Mutating a minibinder against a Filifactor DUF503 protein

The site on this target, a DUF503 domain-containing protein from Filifactor, is chemically mixed. Its strands present greasy isoleucine and valine side chains among serines, glutamates and lysines, while the helical part is rich in positive charge. A binder has to cover the nonpolar surface without stranding the polar groups beside it.

Target sequence: MKIGILEITLLLYEVNSLKEKRIILKSLIQKLKNRYNISISEISYNDVWKNAKIGIAAVSNSKSHLDSTLDHILDFIDTDGRMEMIDVKREVIL

Starting design, an 83-residue helical minibinder: MEEEFEEEEELSPAELEEYIEEAEEFLRNLREELEIVAEEQDSLAFQGDDEEADELRRVIEFIDRIIDEAERHLRRLRRRRRQ

Backbone model:
């Protein structure tokens, strides 16, 4: 069993309210859950509504598949026009 | 910042419940993963594989931090549900 964990801090472009932040995050989280076999949630409470932190957990029997899944998730977020990843922490347990 | 607290009133009860369930599911899954890693860490330490056990210790601390953050997030959501 291989386990992969991502902790990602996002800067959300042109967000003017907490409601707009939550709409974008829900959209992102749902898209990732639909594409990848992962567990994912927003994991921060902060006073800055343009920032958000999400946690992602994935498991696989294959290290290469796990690494590929995490890479694809990061690429998916990186190409989203609504946000920027400003910090990424990644741990893989073999 | 004060605007963020006032915007808590803009979430519908159904939306709030959905976010709570999502955080609860994530925490449940992450706690299960932590248990697996902790069992492996104990096994490696018992076998004298201290370097590998130490690496898992750092991962456990990382997962614990994420759990703490998710729990704080969940408490915030539950408090709003009571309002």
């Amino acid at each position: 069993m291989k386990i992969g964990i991502l902790e990602i801090t996002l800067l959300l472009y042109e967000v003017n309210s907490l409601k707009e932040k939550r709409i974008i995050l829900k959209s992102l989280i749902q898209k990732l859950k639909n594409r990848y076999n992962i567990s994912i949630s927003e994991i921060s409470y902060n006073d800055v509504w343009k920032n958000a932190k999400i946690g992602i957990a994935a498991v696989s029997n294959s290290k290469s598949h796990l690494d590929s899944t995490l890479d694809h998730i990061l690429d998916f977020i990186d190409t989203d026009g609504r946000m920027e990843m400003i910090d990424v922490k990644r741990e893989v347990i073999l | 910042m004060e605007e963020e607290f006032e915007e808590e009133e803009e979430l519908s009860p159904a939306e709030l419940e959905e976010y709570i369930e999502e955080a609860e599911e994530f925490l449940r899954n992450l706690r299960e993963e932590l248990e697996i890693v902790a069992e492996e860490q104990d096994s490696l330490a018992f076998q004298g594989d201290d370097e590998e056990a130490d690496e898992l210790r750092r991962v456990i601390e990382f997962i614990d931090r994420i759990i703490d953050e998710a729990e704080r997030h969940l408490r915030r959501l539950r408090r709003r549900r009571r309002q």

Nothing here is measured in a lab: both the structures and the verdict on each mutation are computed. Each variant is built on, and compared with, the best design so far, called the baseline. Residues belong to the binder unless marked as the target's.

Ile66→Met, in helix 3, leaves the ranking about where it was. Isoleucine rests on target Glu7 and Ile43, and the longer, more flexible methionine keeps both while also reaching target Ile5 and Gly55. The added reach brings no evident benefit, so Ile66 stays.

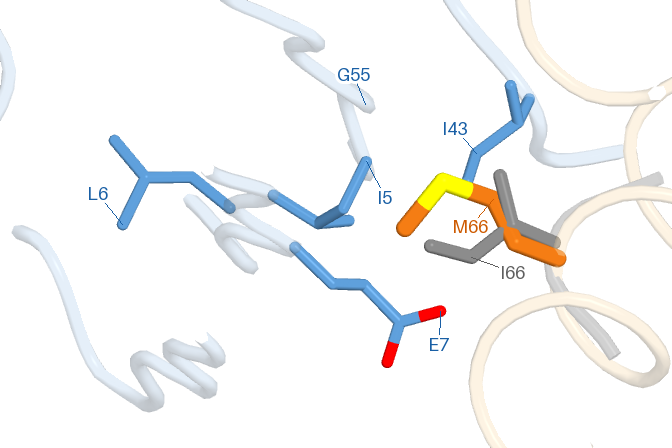
Ile66→Met near target Ile5, Glu7, Ile43 and Gly55, with the old side chain gray, the new one orange and target residues blue. Each close-up shows one of several predicted models, with close polar atoms joined by dashes; the text counts only contacts that most of the models share.

Val37→Gly, in helix 2, makes no clear difference in silico. Valine lies against target Ile93, whereas glycine holds no contact. Ile63 now touches target Ile93 instead, which may make up for the loss, and a few other contacts shift. The baseline keeps its valine.

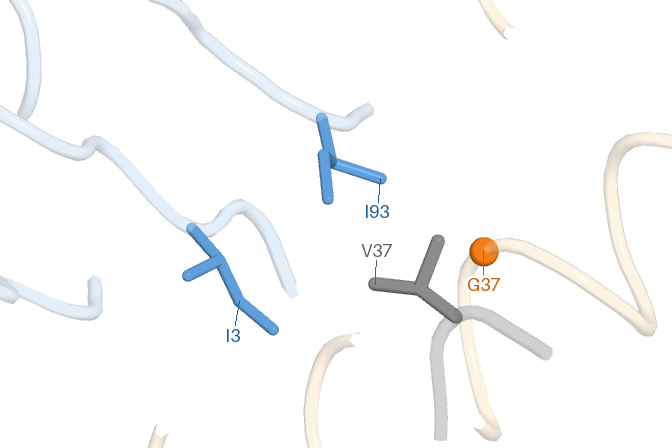
Val37→Gly, with target Ile3 and Ile93.

Leu30→Gln with Ile63→Tyr ranks far lower and is dropped. Leu30 in helix 2 grazes target Ile5, and Ile63 in helix 3 sits against it. The variant cannot be placed reliably on the target, so its contacts are unknown. A polar amide and a bulky phenol could each disturb this nonpolar patch, but their effects cannot be separated.

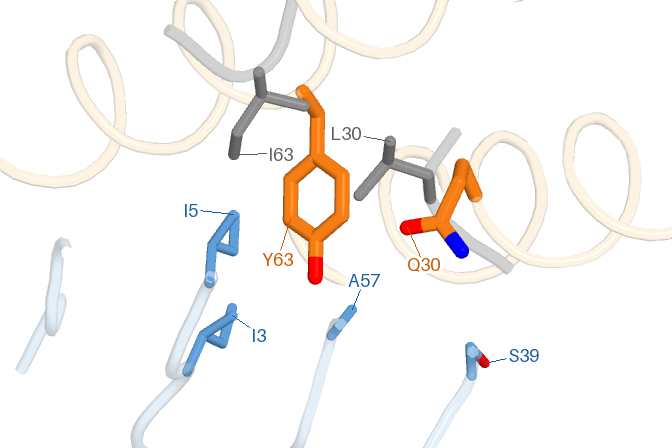
Leu30→Gln and Ile63→Tyr, with target Ile3, Ile5, Ser39 and Ala57.

With Glu33→Leu, in helix 2, the modelled interaction gets much stronger. The glutamate lies on target Ile3, a hydrocarbon side chain that offers nothing to a carboxylate. Leucine keeps that contact and adds target Val59, while nearby Ile36 settles on target Met1. The likely explanation is that a charge, costly to shield from water, gives way to a side chain that matches the greasy strand surface. This variant becomes the baseline.

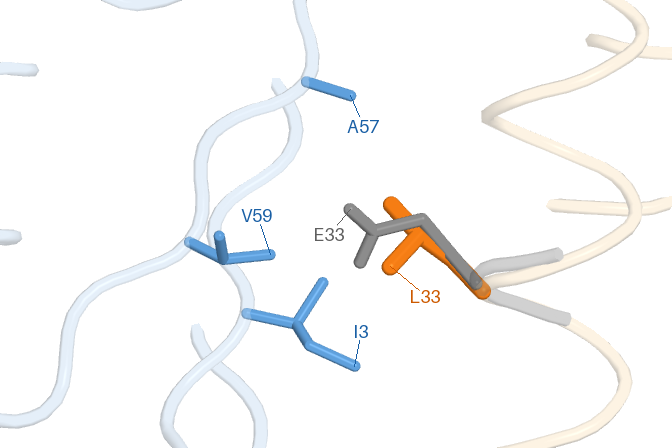
Glu33→Leu, with target Ile3, Ala57 and Val59.

Glu40→His with Leu77→Ala ranks level with the new baseline and is not kept. Position 40, in helix 2, only brushes target Leu94 with either side chain, and position 77, in helix 3, holds no contact before or after. Elsewhere Glu22 picks up polar bonds to target Arg22, Ser41 and Glu42, without moving the result.

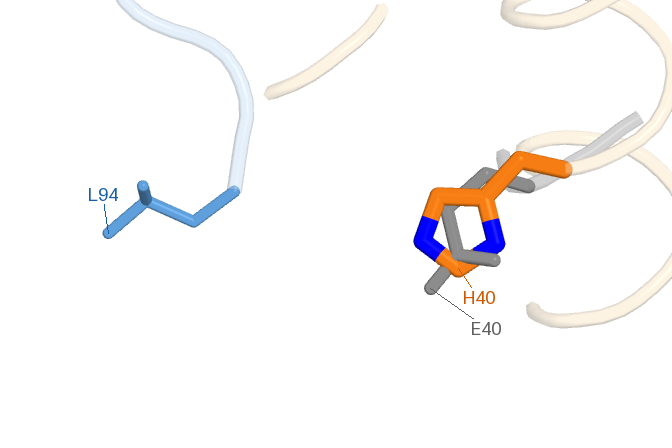
Glu40→His, with target Leu94.

Glu8→Trp, Glu9→Leu and Ile63→Leu together give no appreciable change. In the loop before helix 2, Glu8 loses its salt bridge to target Arg22 and its contact with target Leu18, and Glu9 loses target Lys19. Neither hydrophobic replacement finds a partner. Leu63 sits more fully on target Ile5, and new interactions, including a salt bridge from Glu15 to target Lys19, may offset the losses. The baseline stands.

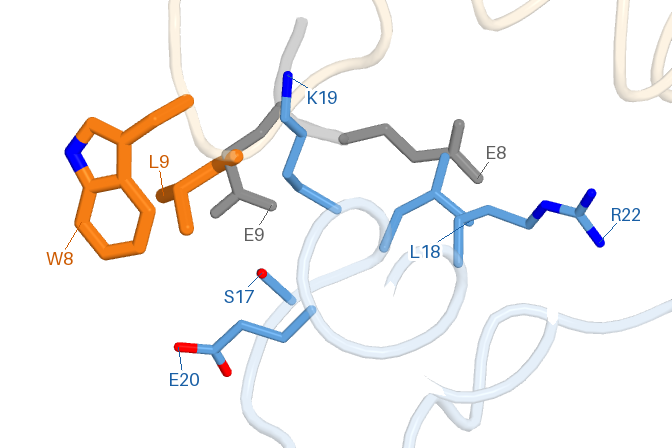
Glu8→Trp and Glu9→Leu, with target Ser17, Leu18, Lys19 and Arg22.

Glu22→Gln with Ile63→Leu underperforms in silico and is set aside. Gln22, in helix 2, keeps the glutamate's contact with target Ile29 and adds target Ser41. Leu63 again lies on target Ile5, while Ala70 loses target Ile43. These contacts do not readily explain the decline. Since Leu63 is tolerated in the previous variant, suspicion falls on removing a negative charge near the target's basic helix, though that mutation is not tested alone.

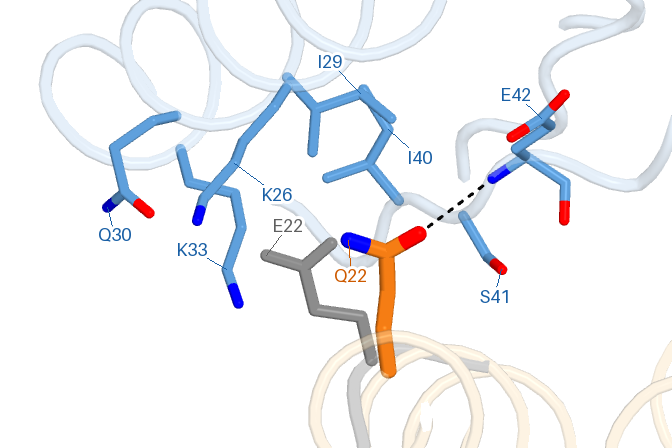
Glu22→Gln, with target Lys26, Ile29, Lys33, Ser41 and Glu42.

The combination of Phe26→Tyr, Glu40→Asp and Arg58→Ala ranks far below the baseline and is discarded. Phe26, in helix 2, nestles among target Ser39, Ile40, Ser41, Ile43, Gly55 and Ile56. Tyrosine keeps all of these and hydrogen-bonds to the backbone of target Ile56, but Phe62 loses target Glu7. Asp40 gives up a faint touch on target Leu94, and position 58, in helix 3, has no stable contact either way. Tyrosine is the plausible culprit, since a hydroxyl in a snug site can cost more in space and lost hydration than its hydrogen bond repays, but this remains an inference.

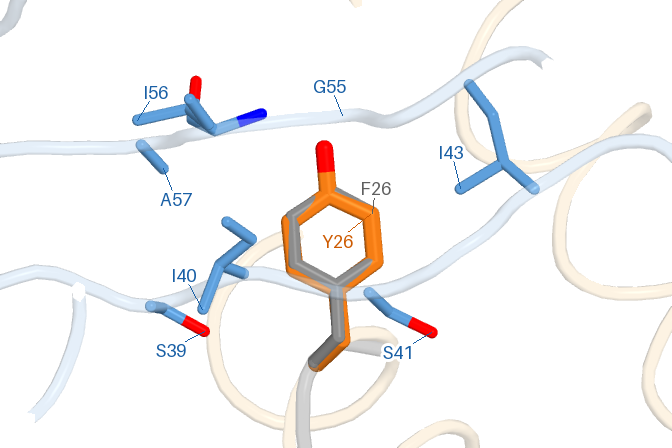
Phe26→Tyr, with target Ser39, Ile40, Ser41, Ile43, Gly55 and Ile56.

Ala70→Gly with Arg76→Leu, both in helix 3, ranks higher. Glycine retains only a trace of alanine's contact with target Ile43. Leu76 trades arginine's salt bridge with target Asp47 for packing on target Tyr45, whose ring suits a hydrocarbon partner. Farther away, Leu11 meets target Leu18 and Lys19, Glu15 pairs with target Lys19, and Arg80 no longer sits close to the like-charged target Arg22. The helix may be seating more comfortably, though the credit cannot be divided. Both mutations enter the baseline.

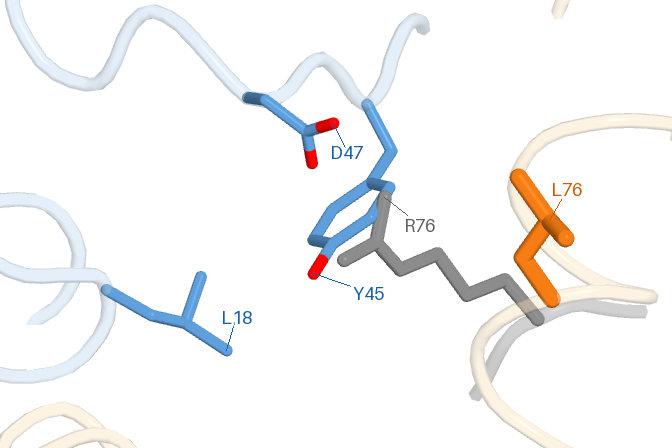
Arg76→Leu, with target Leu18, Tyr45 and Asp47.

Glu55→Lys, in helix 3, neither raises nor lowers the ranking noticeably. Neither side chain holds a contact with the target, which probably explains why a full charge reversal matters so little. Glu40 and Leu56 come to rest on target Leu94 without visible benefit, and Glu55 is retained.

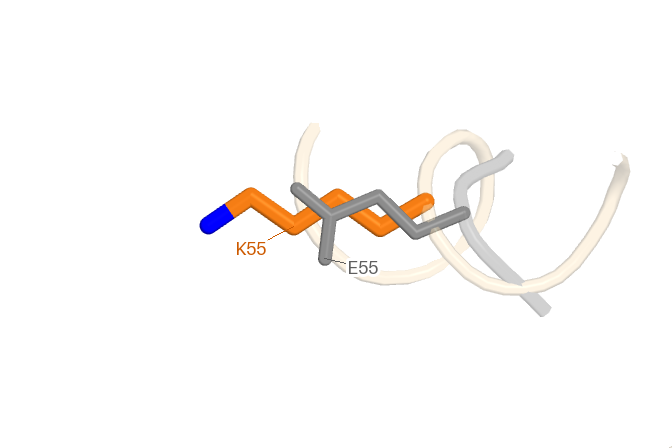
Glu55→Lys, with no target residue close enough to be drawn.

After Arg58→Asn, the modelled interaction is essentially unchanged. This helix 3 position lacks a lasting target contact with either residue, and the only gain is Ile66 touching target Ile43. The long, charged side chain appears dispensable in this setting, but the baseline remains as it is.

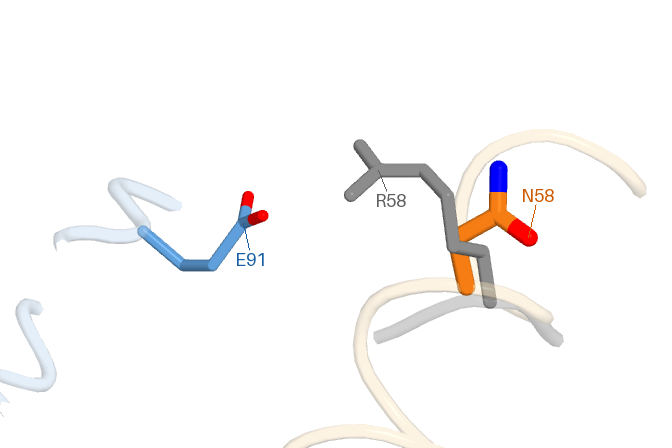
Arg58→Asn, with target Glu91.

Glu8→Pro performs on a par with the baseline and is not adopted. In the current baseline this loop glutamate has no persistent partner, and proline merely skims target Lys19. The loop seems to accept a stiffer backbone here without profiting from it.

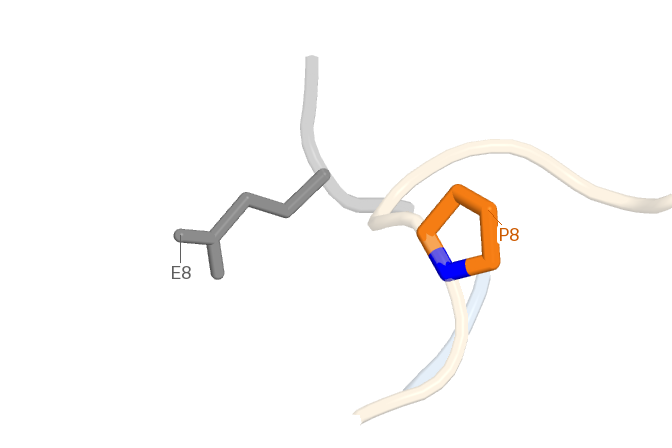
Glu8→Pro, with the old binder laid onto the new pose and no target residue close enough to be drawn.

Glu9→Trp with Phe26→Arg underperforms badly in silico, and neither is kept. In the baseline, Glu9 touches target Ser17 and makes a backbone-to-backbone hydrogen bond with target Lys19, while Phe26 fills its site on the strands. The variant has no trustworthy binding arrangement to inspect. Putting a charged guanidinium where a nonpolar ring lay is the likelier cause, consistent with the poor result of the Tyr26 variant, although Trp9 may contribute.

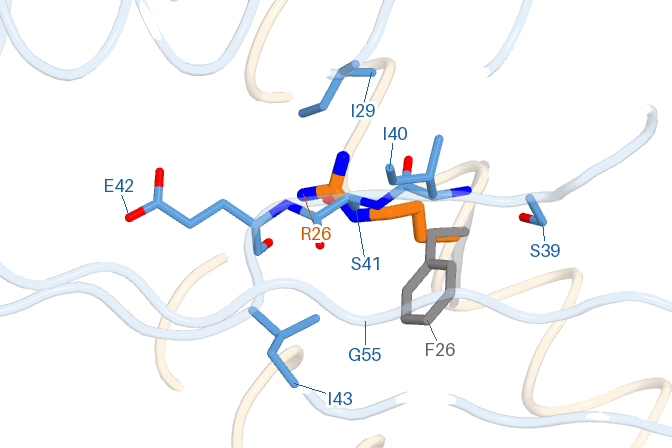
Phe26→Arg, with the variant laid onto the earlier design's pose near target Ser39, Ile40, Ser41, Ile43 and Gly55.

Gly70→Phe makes the modelled interaction much weaker. Glycine scarcely reaches target Ile43, whereas the ring presses on target Ser41, Glu42 and Ile43. Meanwhile Leu11 loses target Leu18 and Lys19, and Glu22 loses target Ile29. The ring probably acts as a wedge where helix 3 passes close to the target, gaining local contacts at the expense of the overall fit. Gly70 stays.

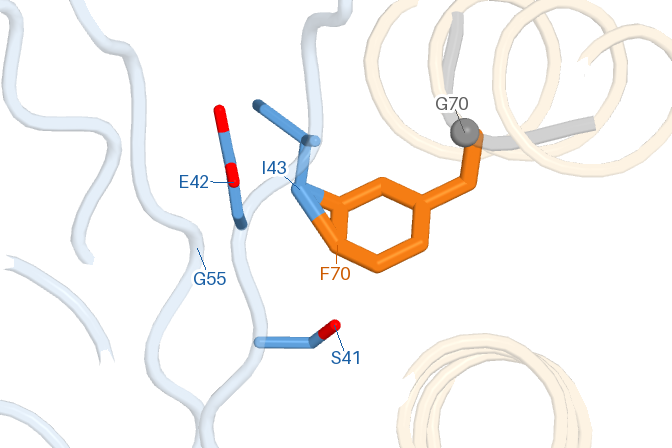
Gly70→Phe, with target Ser41, Glu42, Ile43 and Gly55.

Ile66→His with Gly70→Arg ranks far lower and is rejected. Ile66's packing on target Glu7 and Gly70's light touch on target Ile43 give way to a complex too uncertain to read. Arginine fits the idea that position 70 has little room, as phenylalanine suggests on its own. A polar ring at position 66, where nonpolar methionine is tolerated, could add to the damage.

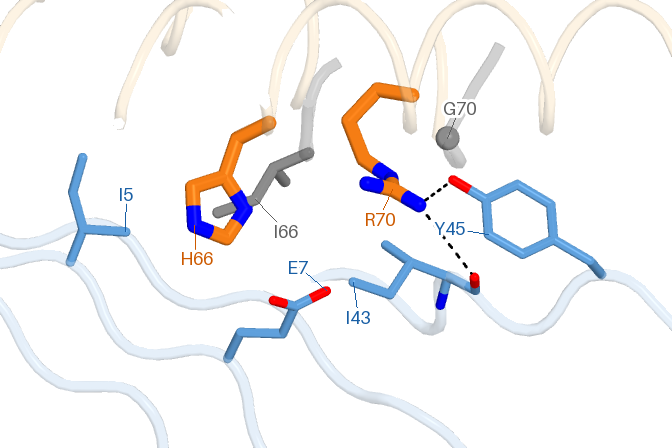
Ile66→His and Gly70→Arg, with target Ile5, Glu7, Ile43 and Tyr45.

Glu9→Asn, Tyr19→Phe and His73→Ala together outperform the baseline in silico. Asn9 preserves the loop's contact with target Ser17 and its backbone hydrogen bond to target Lys19. Phe19, in helix 2, still lies on target Arg22 and Glu42 but lacks tyrosine's hydrogen bond to the latter. His73, in helix 3, packs along target Glu42 through Tyr45 and hydrogen-bonds to the backbone there, while alanine touches only target Ser44. Leu77 newly reaches target Tyr45. Less bulk may let the helix settle against this loop, outweighing the lost hydrogen bonds, but no single mutation can be credited. All three are carried forward.

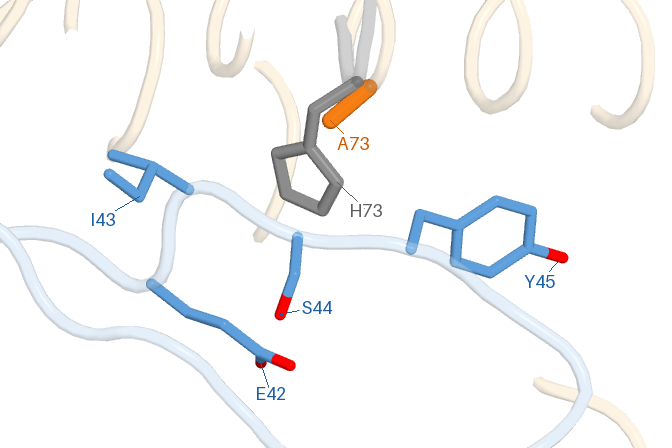
His73→Ala, with target Glu42, Ile43, Ser44 and Tyr45.

That variant is the best design overall. It carries Glu9→Asn, Tyr19→Phe, Glu33→Leu, Ala70→Gly, His73→Ala and Arg76→Leu, ranks far above the start, and has a confidently predicted interface.

Final sequence: MEEEFEEENELSPAELEEFIEEAEEFLRNLRELLEIVAEEQDSLAFQGDDEEADELRRVIEFIDRIIDEGERALRLLRRRRRQ

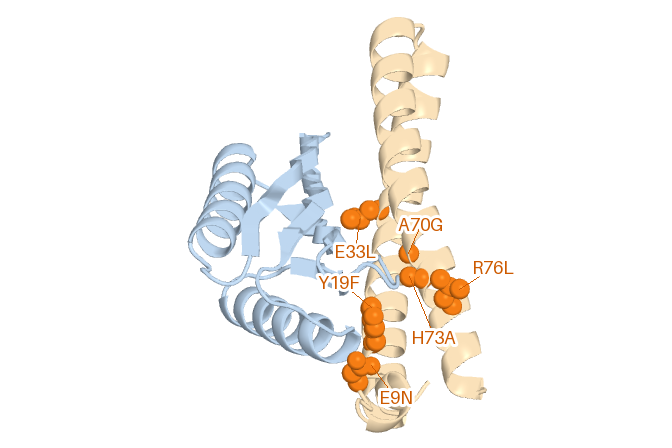
The whole final complex, with the target pale blue, the binder pale orange and side chains that differ from the start as orange spheres.

For this target, the predictions favor nonpolar side chains across the strands. The clearest case is leucine at binder position 33, over target Ile3 and Val59. Phe26 occupies the site around target Ser39, Ile43 and Gly55, and Phe62 covers target Ile5 and its charged neighbors, with isoleucine or methionine acceptable at 66. Along helix 3, the favored pattern is small residues at 70 and 73, beside target Ile43 and Ser44, followed by leucines at 76 and 77 against target Tyr45.

Around that core, the best design pairs Glu15, Glu18, Glu22 and Glu69 with target Lys19, Lys26, Arg22 and Lys53, respectively, and the binder's backbone at position 9 bonds to target Lys19. Positions 8, 37, 55 and 58 tolerate the single mutations tried. The predictions argue against bulk at 70 and charge at 33. Less directly, because other mutations came along, they argue against a hydroxyl or charge at 26, more polar residues at 30, 63 and 66, and removing the acid at 22. Extra contacts or hydrogen bonds alone are no guarantee of stronger predicted binding.